# Designing a minibinder against an eL8-family protein

The target is a ribosomal protein eL8/eL30/eS12/Gadd45 domain-containing protein from Eubacteriales.

Target sequence: MNDKIYNLLGFAMKAGVIASGEDTCRIEIRKNRVNLVLLADDASVNSKKTFHDKTTYRKIPLRIIGTKNTLGAAIGKGSRAVVAIKDKGFANKLMELIDEEGKGL

Starting binder sequence: SKSFPEILTELLQSSIKEYMKEMRSGRNDKESREAVFGMMKILIALGKMTKEEYKKYRKELNQ

Predicted starting complex, target first:
């Protein structure tokens, strides 16, 4: 996980625009409060399928990044399979940084 | 390339601007206010907003 992505998640948490954990993220998605879902690479097959289906249905962007340990650490929590970004600005910048890292820019 | 403080500052300022636009047009709910105030506190810590500016926004949004 890139240092900028890691630190940006920490500030998103500080700003109060993060939901984490499967139940909380499902609730926020249902409420149409989510602009990006991040899944850990080592999330369970069931968790990945669940959030892929829910985000596809709602047309919410989804990205696979980090591990449960690194996602949790970025937001000052224990292991987390899923993190939801509620702010559009943070979501857009995170996607930009994640997609740039994948292209080797 | 931009430094992390520059990235964060621009992001916070842009997000606050968007939230303020929505809230001034009638969508001033608790969740939006808490997010905006959280972002402003980060800007204060970065030296990019004064406490006086923050107080003005709080007065506007809590009316």
């Amino acid at each position: 996980m890139n240092d900028k992505i890691y630190n940006l998640l920490g500030f998103a948490m500080k700003a109060g625009v993060i939901a984490s954990g499967e139940d909380t993220c499902r609730i926020e998605i249902r409420k149409n409060r989510v602009n990006l879902v991040l899944l850990a690479d080592d999330a369970s097959v069931n968790s990945k399928k669940t959030f892929h289906d829910k985000t596809t249905y709602r047309k919410i962007p989804l990205r696979i990044i980090g591990t449960k340990n690194t996602l949790g650490a970025a937001i000052g929590k224990g292991s987390r399979a899923v993190v939801a970004i509620k702010d559009k600005g943070f979501a857009n910048k995170l996607m930009e940084l994640i997609d740039e890292e994948g292209k080797g820019l | 390339s931009k430094s992390f403080p520059e990235i964060l500052t621009e992001l916070l300022q842009s997000s606050i601007k968007e939230y303020m636009k929505e809230m001034r047009s009638g969508r001033n709910d608790k969740e939006s206010r808490e997010a905006v105030f959280g972002m402003m506190k980060i800007l204060i810590a970065l030296g990019k907003m004064t406490k006086e500016e923050y107080k003005k926004y709080r007065k506007e949004l809590n009316q």

Every structure and effect described here rests on a computed prediction of the interface, not on measurement.

## Around the target's Val17 and Asp87

Design 1 puts phenylalanine in place of Ala35, a residue on the binder's second helix that only grazes the target's Ala15 and Val17. It comes out far behind the starting binder in the prediction. The model cannot place it with confidence, so there are no new contacts to interpret. A broad, rigid ring may be hard to accommodate here.

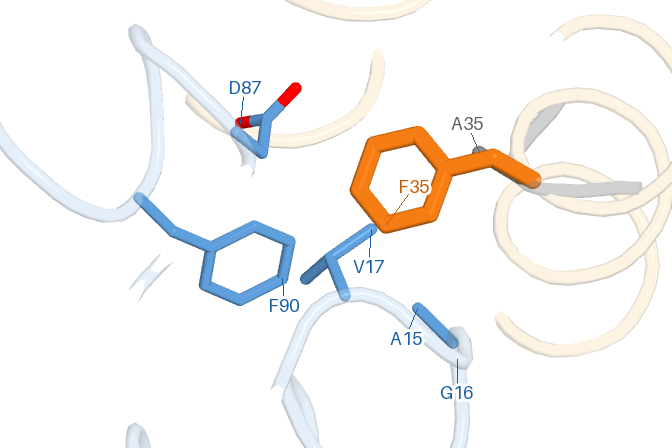
Phenylalanine (orange) in place of Ala35 (gray), laid onto the earlier design's pose, with the target's Ala15, Val17, Asp87 and Phe90 in blue. Throughout, dashed lines are the polar contacts of just the one model drawn; only those that persist from model to model count as bonds in the text.

Design 2 has arginine in place of the same Ala35, beside the target's Ala15 and Val17. Predicted binding is improved, and this becomes the working design, the one on which further swaps are made. Arg35 rests against the target's Val17 and hydrogen bonds to the backbone of its Lys86. These gains apparently outweigh the nearby positive charge of Lys86 and several lost contacts, including a salt bridge from binder Glu31 to target Arg33. Unlike a ring, arginine can bend along a surface and offer a polar tip.

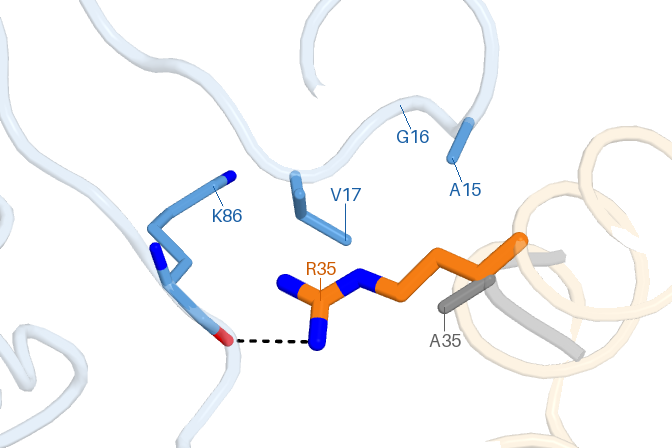
Arginine in place of Ala35, with the target's Ala15, Gly16, Val17 and Lys86.

Design 3 carries leucine in place of Met23, which lies on the binder's first helix and has no lasting contact with the target. It falls behind in the prediction, so methionine stays. Leu23 has no lasting contact either, and the interface offers no explanation for the loss.

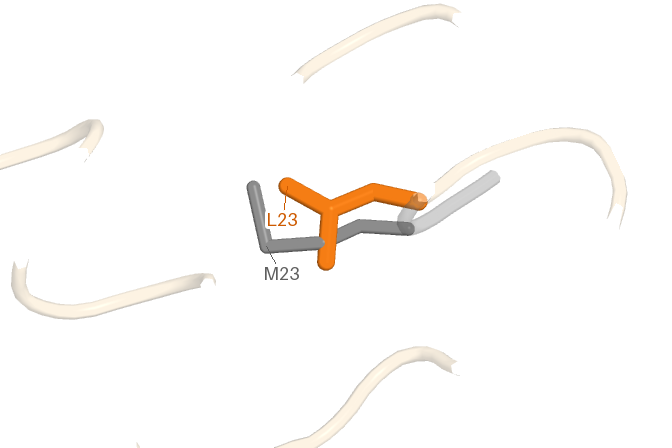
Leucine in place of Met23, with no target residue near enough to draw.

Design 4 makes two swaps: glutamine in place of Lys2, in the binder's opening loop, and lysine in place of Ser15, on its first helix. Lys2 brushes the target's Lys4, while Ser15 lightly meets the target's Asp87 and Gly89. Predicted binding is greatly reduced, and neither swap is kept. Gln2 makes a backbone hydrogen bond with target Lys4, and Lys15 forms a salt bridge with target Asp87, but the binder's Tyr19 loses its hydrogen bond to that aspartate. The lysine may displace a more useful partner, although the effects of the two swaps cannot be separated.

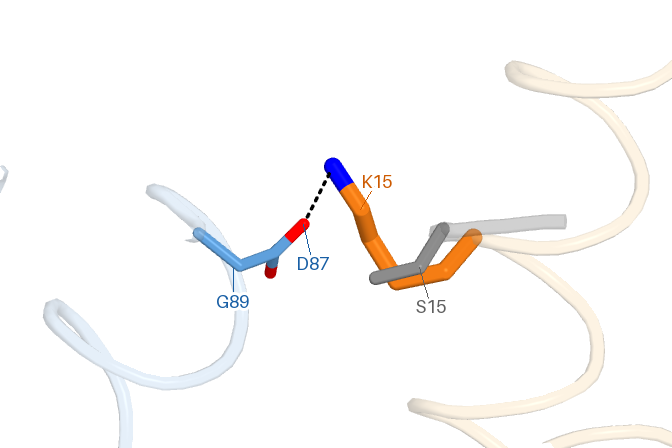
Lysine in place of Ser15, with the target's Asp87 and Gly89.

## The first helix against the target's Phe11 and Phe90

Design 5 puts glutamate in place of the binder's Leu8, which lies against the ring of the target's Phe11. It comes out far behind the working design in the prediction and is dropped. No reliable bound arrangement emerges. The likely difficulty is that a carboxylate must shed water to approach a nonpolar ring and receives no hydrogen bonds in return.

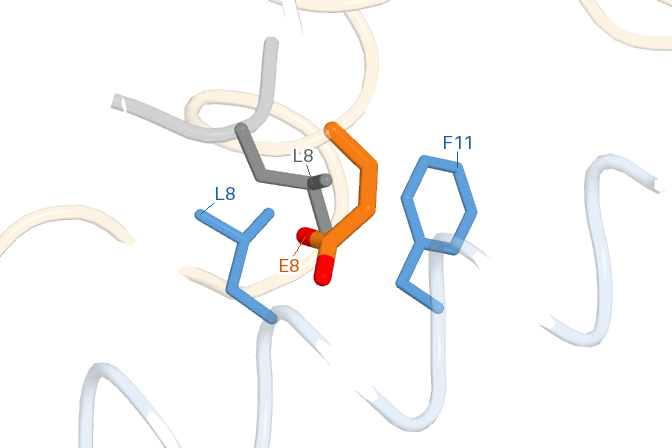
Glutamate in place of the binder's Leu8, with the target's Leu8 and Phe11.

Design 6 has alanine in place of Leu11, one turn along the binder's helix, where the leucine covers the target's Gly89 and Phe90. Predicted binding is reduced, and leucine is retained. Ala11 contacts the target's Phe90 and Lys93, and the binder's Ile7 and Leu8 pick up some packing. However, binder Arg35 loses its backbone hydrogen bond, and binder Lys2 approaches the like charge of target Lys93. The interface seems to adjust around the smaller side chain without fully compensating for it.

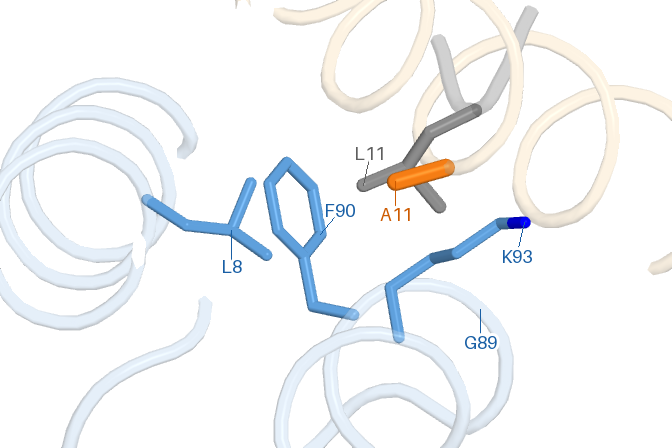
Alanine in place of Leu11, with the target's Leu8, Gly89, Phe90 and Lys93.

Design 7 sets tyrosine in place of Leu11, over the same Gly89 and Phe90 of the target. The prediction puts it far behind, and the working design stands. Its position on the target is uncertain. Because glycine has no side chain, a partner helix can approach it closely, perhaps leaving enough room for leucine but too little for tyrosine.

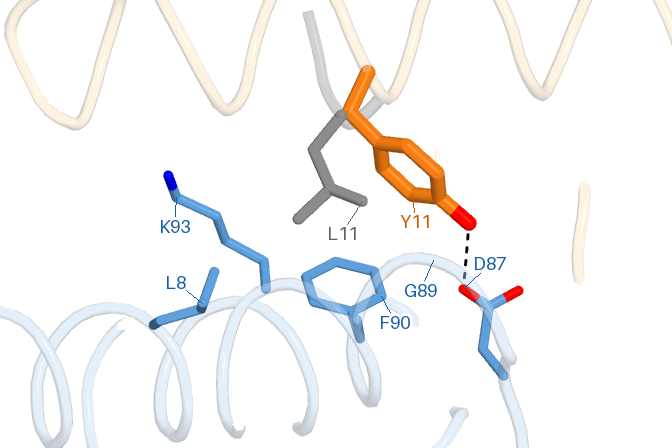
Tyrosine in place of Leu11, with the target's Leu8, Asp87, Gly89, Phe90 and Lys93.

## The edges of the interface

Design 8 combines alanine in place of Thr9, on the binder's first helix, with arginine in place of Gly38, on its second. Thr9 makes no consistent target contact, and Gly38 just reaches the target's Lys14 and Ala15. The pair comes out ahead in the prediction, and both swaps enter the working design.

Ala9 remains out of steady contact, while Arg38 lies against target Ala15. Elsewhere, the binder's Leu8, Leu11 and Ile42 gain packing with the target's Phe90, Lys93 and Lys14, respectively. Binder Arg35 gives up both its hydrogen bond to target Lys86 and its closeness to that charge. Arg38 may supply extra surface, and both new residues favor a helix more than those they replace, but neither can be credited alone.

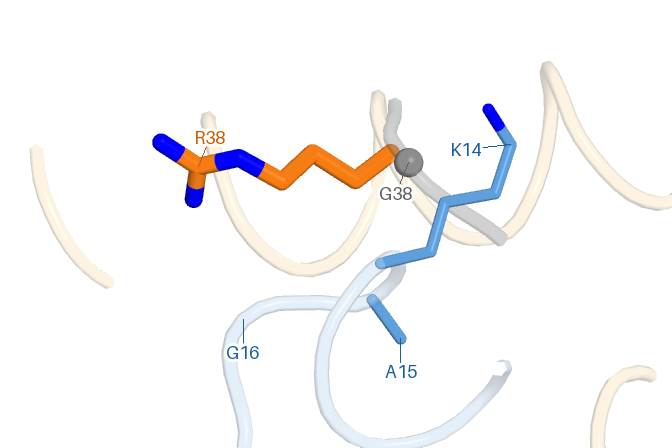
Arginine in place of Gly38, with the target's Lys14, Ala15 and Gly16.

Design 9 has glycine in place of Tyr19 and tyrosine in place of Arg35. In the working design, Tyr19 hydrogen bonds from the first helix to the target's Asp87, and Arg35 leans on the target's Val17. Predicted binding is sharply reduced, so both swaps are discarded. The model finds no dependable placement. Glycine removes a hydrogen-bonding side chain and may loosen the helix, while tyrosine again brings a ring to position 35. Either or both could be responsible.

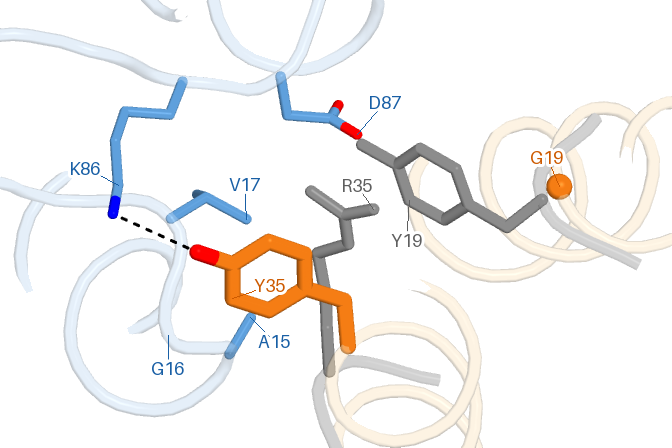
Tyrosine in place of Arg35 and glycine in place of Tyr19, with the target's Ala15, Val17, Lys86 and Asp87.

Design 10 puts aspartate in place of Ser3, a binder loop residue with no regular partner on the target. Predicted binding is essentially unchanged, and serine stays. Asp3 finds no partner either, though binder Arg35 again lies near the charge of target Lys86. Position 3 probably faces solvent, where a charge is easily tolerated.

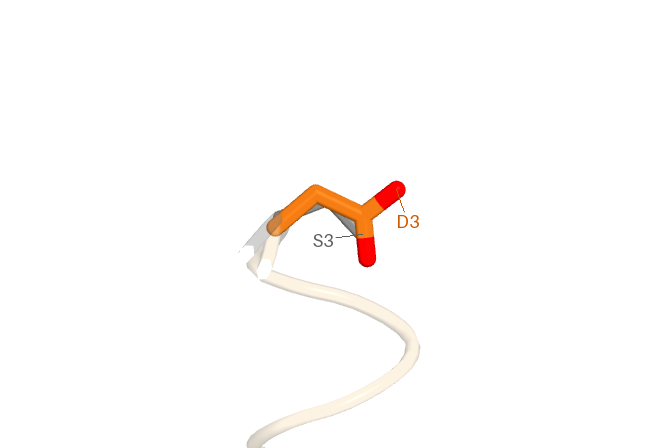
Aspartate in place of Ser3, with no target residue close enough to show.

Design 11 carries histidine in place of Ser15, which at this stage hydrogen bonds to the target's Asp87. It lands far behind in the prediction and is set aside. His15 loses that bond and only skims the target's Asp87 and Phe90. Taken with the earlier design containing lysine here, this suggests that a large side chain fits poorly at position 15.

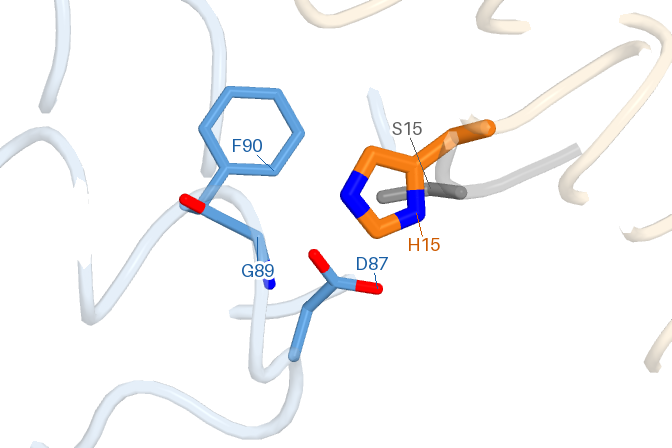
Histidine in place of Ser15, with the target's Asp87, Gly89 and Phe90.

Design 12 has alanine in place of Ile7, a first-helix residue that rests on the target's Lys93. It comes out about level in the prediction, and the working design keeps isoleucine. Ala7 makes only faint contact with that lysine, so this packing appears to contribute little.

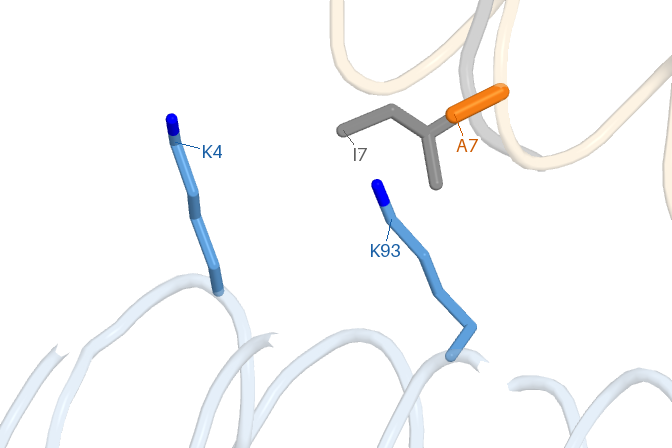
Alanine in place of Ile7, with the target's Lys4 and Lys93.

Design 13 puts threonine in place of Ser15, the hydrogen-bond partner of the target's Asp87. Predicted binding is improved, making this the working design. Thr15 only brushes the target's Asp87 and Gly89, so the serine's hydrogen bond is evidently dispensable. Binder Arg35 regains its bond to the backbone of target Lys86, again near that residue's charge, and binder Ile7 meets target Lys4. Packing is lost between binder Leu8 and target Phe90, and between binder Ile42 and target Ala15. The added methyl group may subtly reseat the helices, but threonine's own contacts do not explain the gain.

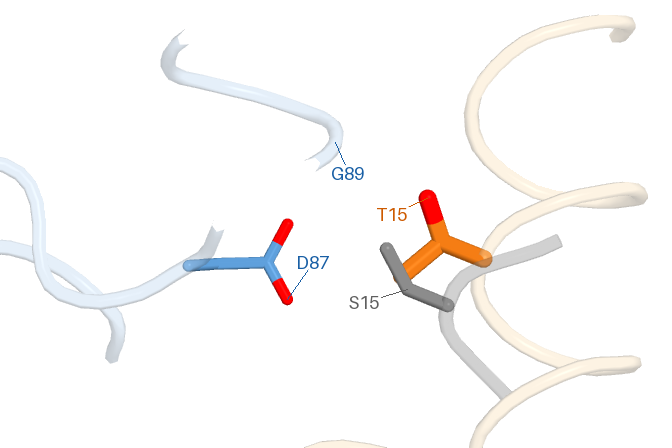
Threonine in place of Ser15, with the target's Asp87 and Gly89.

## The hydrophobic patch and its neighbors

Design 14 returns to tyrosine in place of Leu11, which now nestles among the target's Leu8, Gly89, Phe90 and Lys93. Predicted binding is again greatly reduced, and the swap is dropped. As before, the model cannot settle on a complex. The same result in two backgrounds supports the idea that the site is too tight for tyrosine.

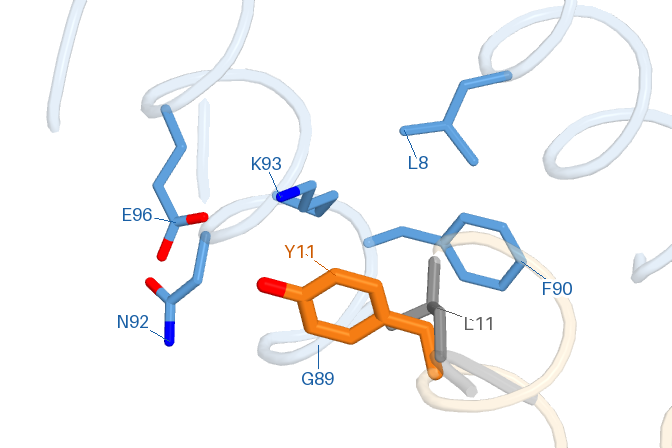
Tyrosine in place of Leu11, with the target's Leu8, Gly89, Phe90, Asn92, Lys93 and Glu96.

Design 15 has phenylalanine in place of Leu12, which contacts the target's Phe90 from the first helix. This design comes out far behind in the prediction, so leucine remains. Phe12 reaches both Phe11 and Phe90 of the target, but binder Arg38 loses a hydrogen bond that the working design makes to the backbone of target Lys14. The larger ring may prop the surfaces apart elsewhere even as it adds contact locally.

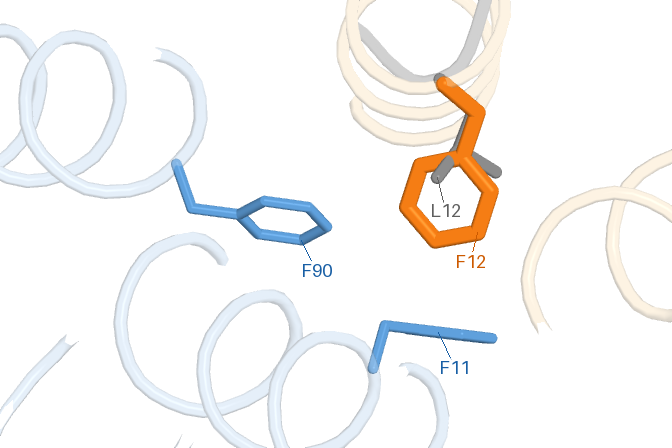
Phenylalanine in place of Leu12, with the target's Phe11 and Phe90.

Design 16 sets aspartate in place of Leu11, within the site lined by the target's Leu8, Gly89, Phe90 and Lys93. Predicted binding is severely reduced, and the working design stands. There is no trustworthy model of the new contacts. Although target Lys93 could attract an acid, that probably cannot repay the cost of burying a charge and losing leucine's packing.

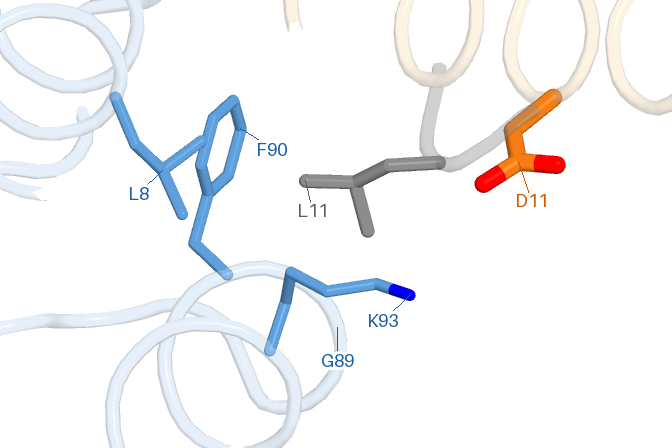
Aspartate in place of Leu11, with the target's Leu8, Gly89, Phe90 and Lys93.

Design 17 carries phenylalanine in place of Arg35, which lies on the target's Val17 and bonds to the backbone of its Lys86. The prediction places it far behind, and arginine is kept. Phe35 touches the target's Ala15, Val17, Asp87 and Phe90, but the binder shifts. Its Leu11 leaves target Leu8, its Met39 leaves target Ala15, and its Arg38 loses the bond to target Lys14. The ring seems to fit only at the expense of the wider interface, consistent with both earlier designs that have an aromatic residue here.

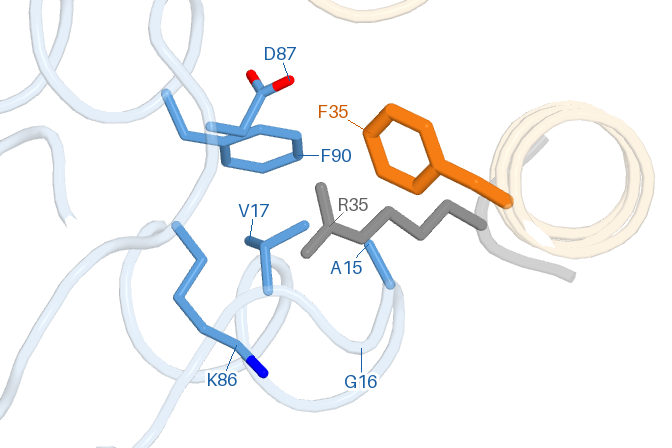
Phenylalanine in place of Arg35, with the target's Ala15, Val17, Lys86, Asp87 and Phe90.

Design 18 puts tyrosine in place of Phe4, a first-helix residue that spans the target's Lys4, Asn7, Leu8 and Phe11. Predicted binding is reduced, and phenylalanine stays. Tyr4 hydrogen bonds to target Asn7 and the backbone of target Leu8, but no longer packs against the target's Leu8 or Phe11. The binder's Lys2, Ile7 and Met39 each lose a contact as well. Satisfying the hydroxyl probably draws the ring away from more valuable nonpolar packing.

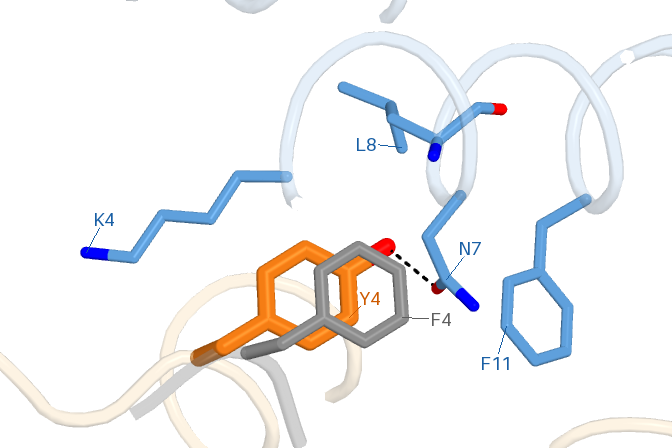
Tyrosine in place of Phe4, with the target's Lys4, Asn7, Leu8 and Phe11.

## The interface as a whole

The best overall is design 13, which comes out far ahead of the starting binder in the prediction and has a confidently modelled interface. It carries alanine in place of Thr9, threonine in place of Ser15, and arginine in place of both Ala35 and Gly38.

Final binder sequence: SKSFPEILAELLQSTIKEYMKEMRSGRNDKESRERVFRMMKILIALGKMTKEEYKKYRKELNQ

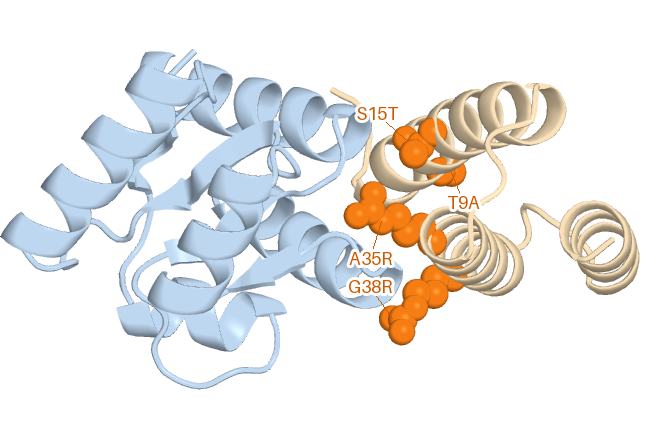
The whole final complex, with the target in pale blue, the binder in pale orange and the side chains that differ from the start as orange spheres.

The predictions favor a binder that covers the target's Leu8, Phe11 and Phe90 with nonpolar side chains of closely matched size: phenylalanine at binder position 4 and leucine at 8, 11 and 12. The binder's Met39 and Ile42 extend this surface, although neither is varied here. Around it, the favored binder has a small residue at 15, preferably threonine, and keeps Tyr19 bonded to target Asp87. Flexible arginines at 35 and 38 reach the target's backbone at Lys86 and Lys14, with the evidence more direct for position 35. Binder positions 3 and 7 tolerate the swaps tried.

The predictions disfavor acids at binder positions 8 and 11, a much smaller side chain at 11, rings at 11, 12, 15 and 35, a hydroxyl on the ring at 4, and leucine at 23. On this target, an added hydrogen bond or aromatic contact is not expected to help if it disturbs the fit of the rest of the interface.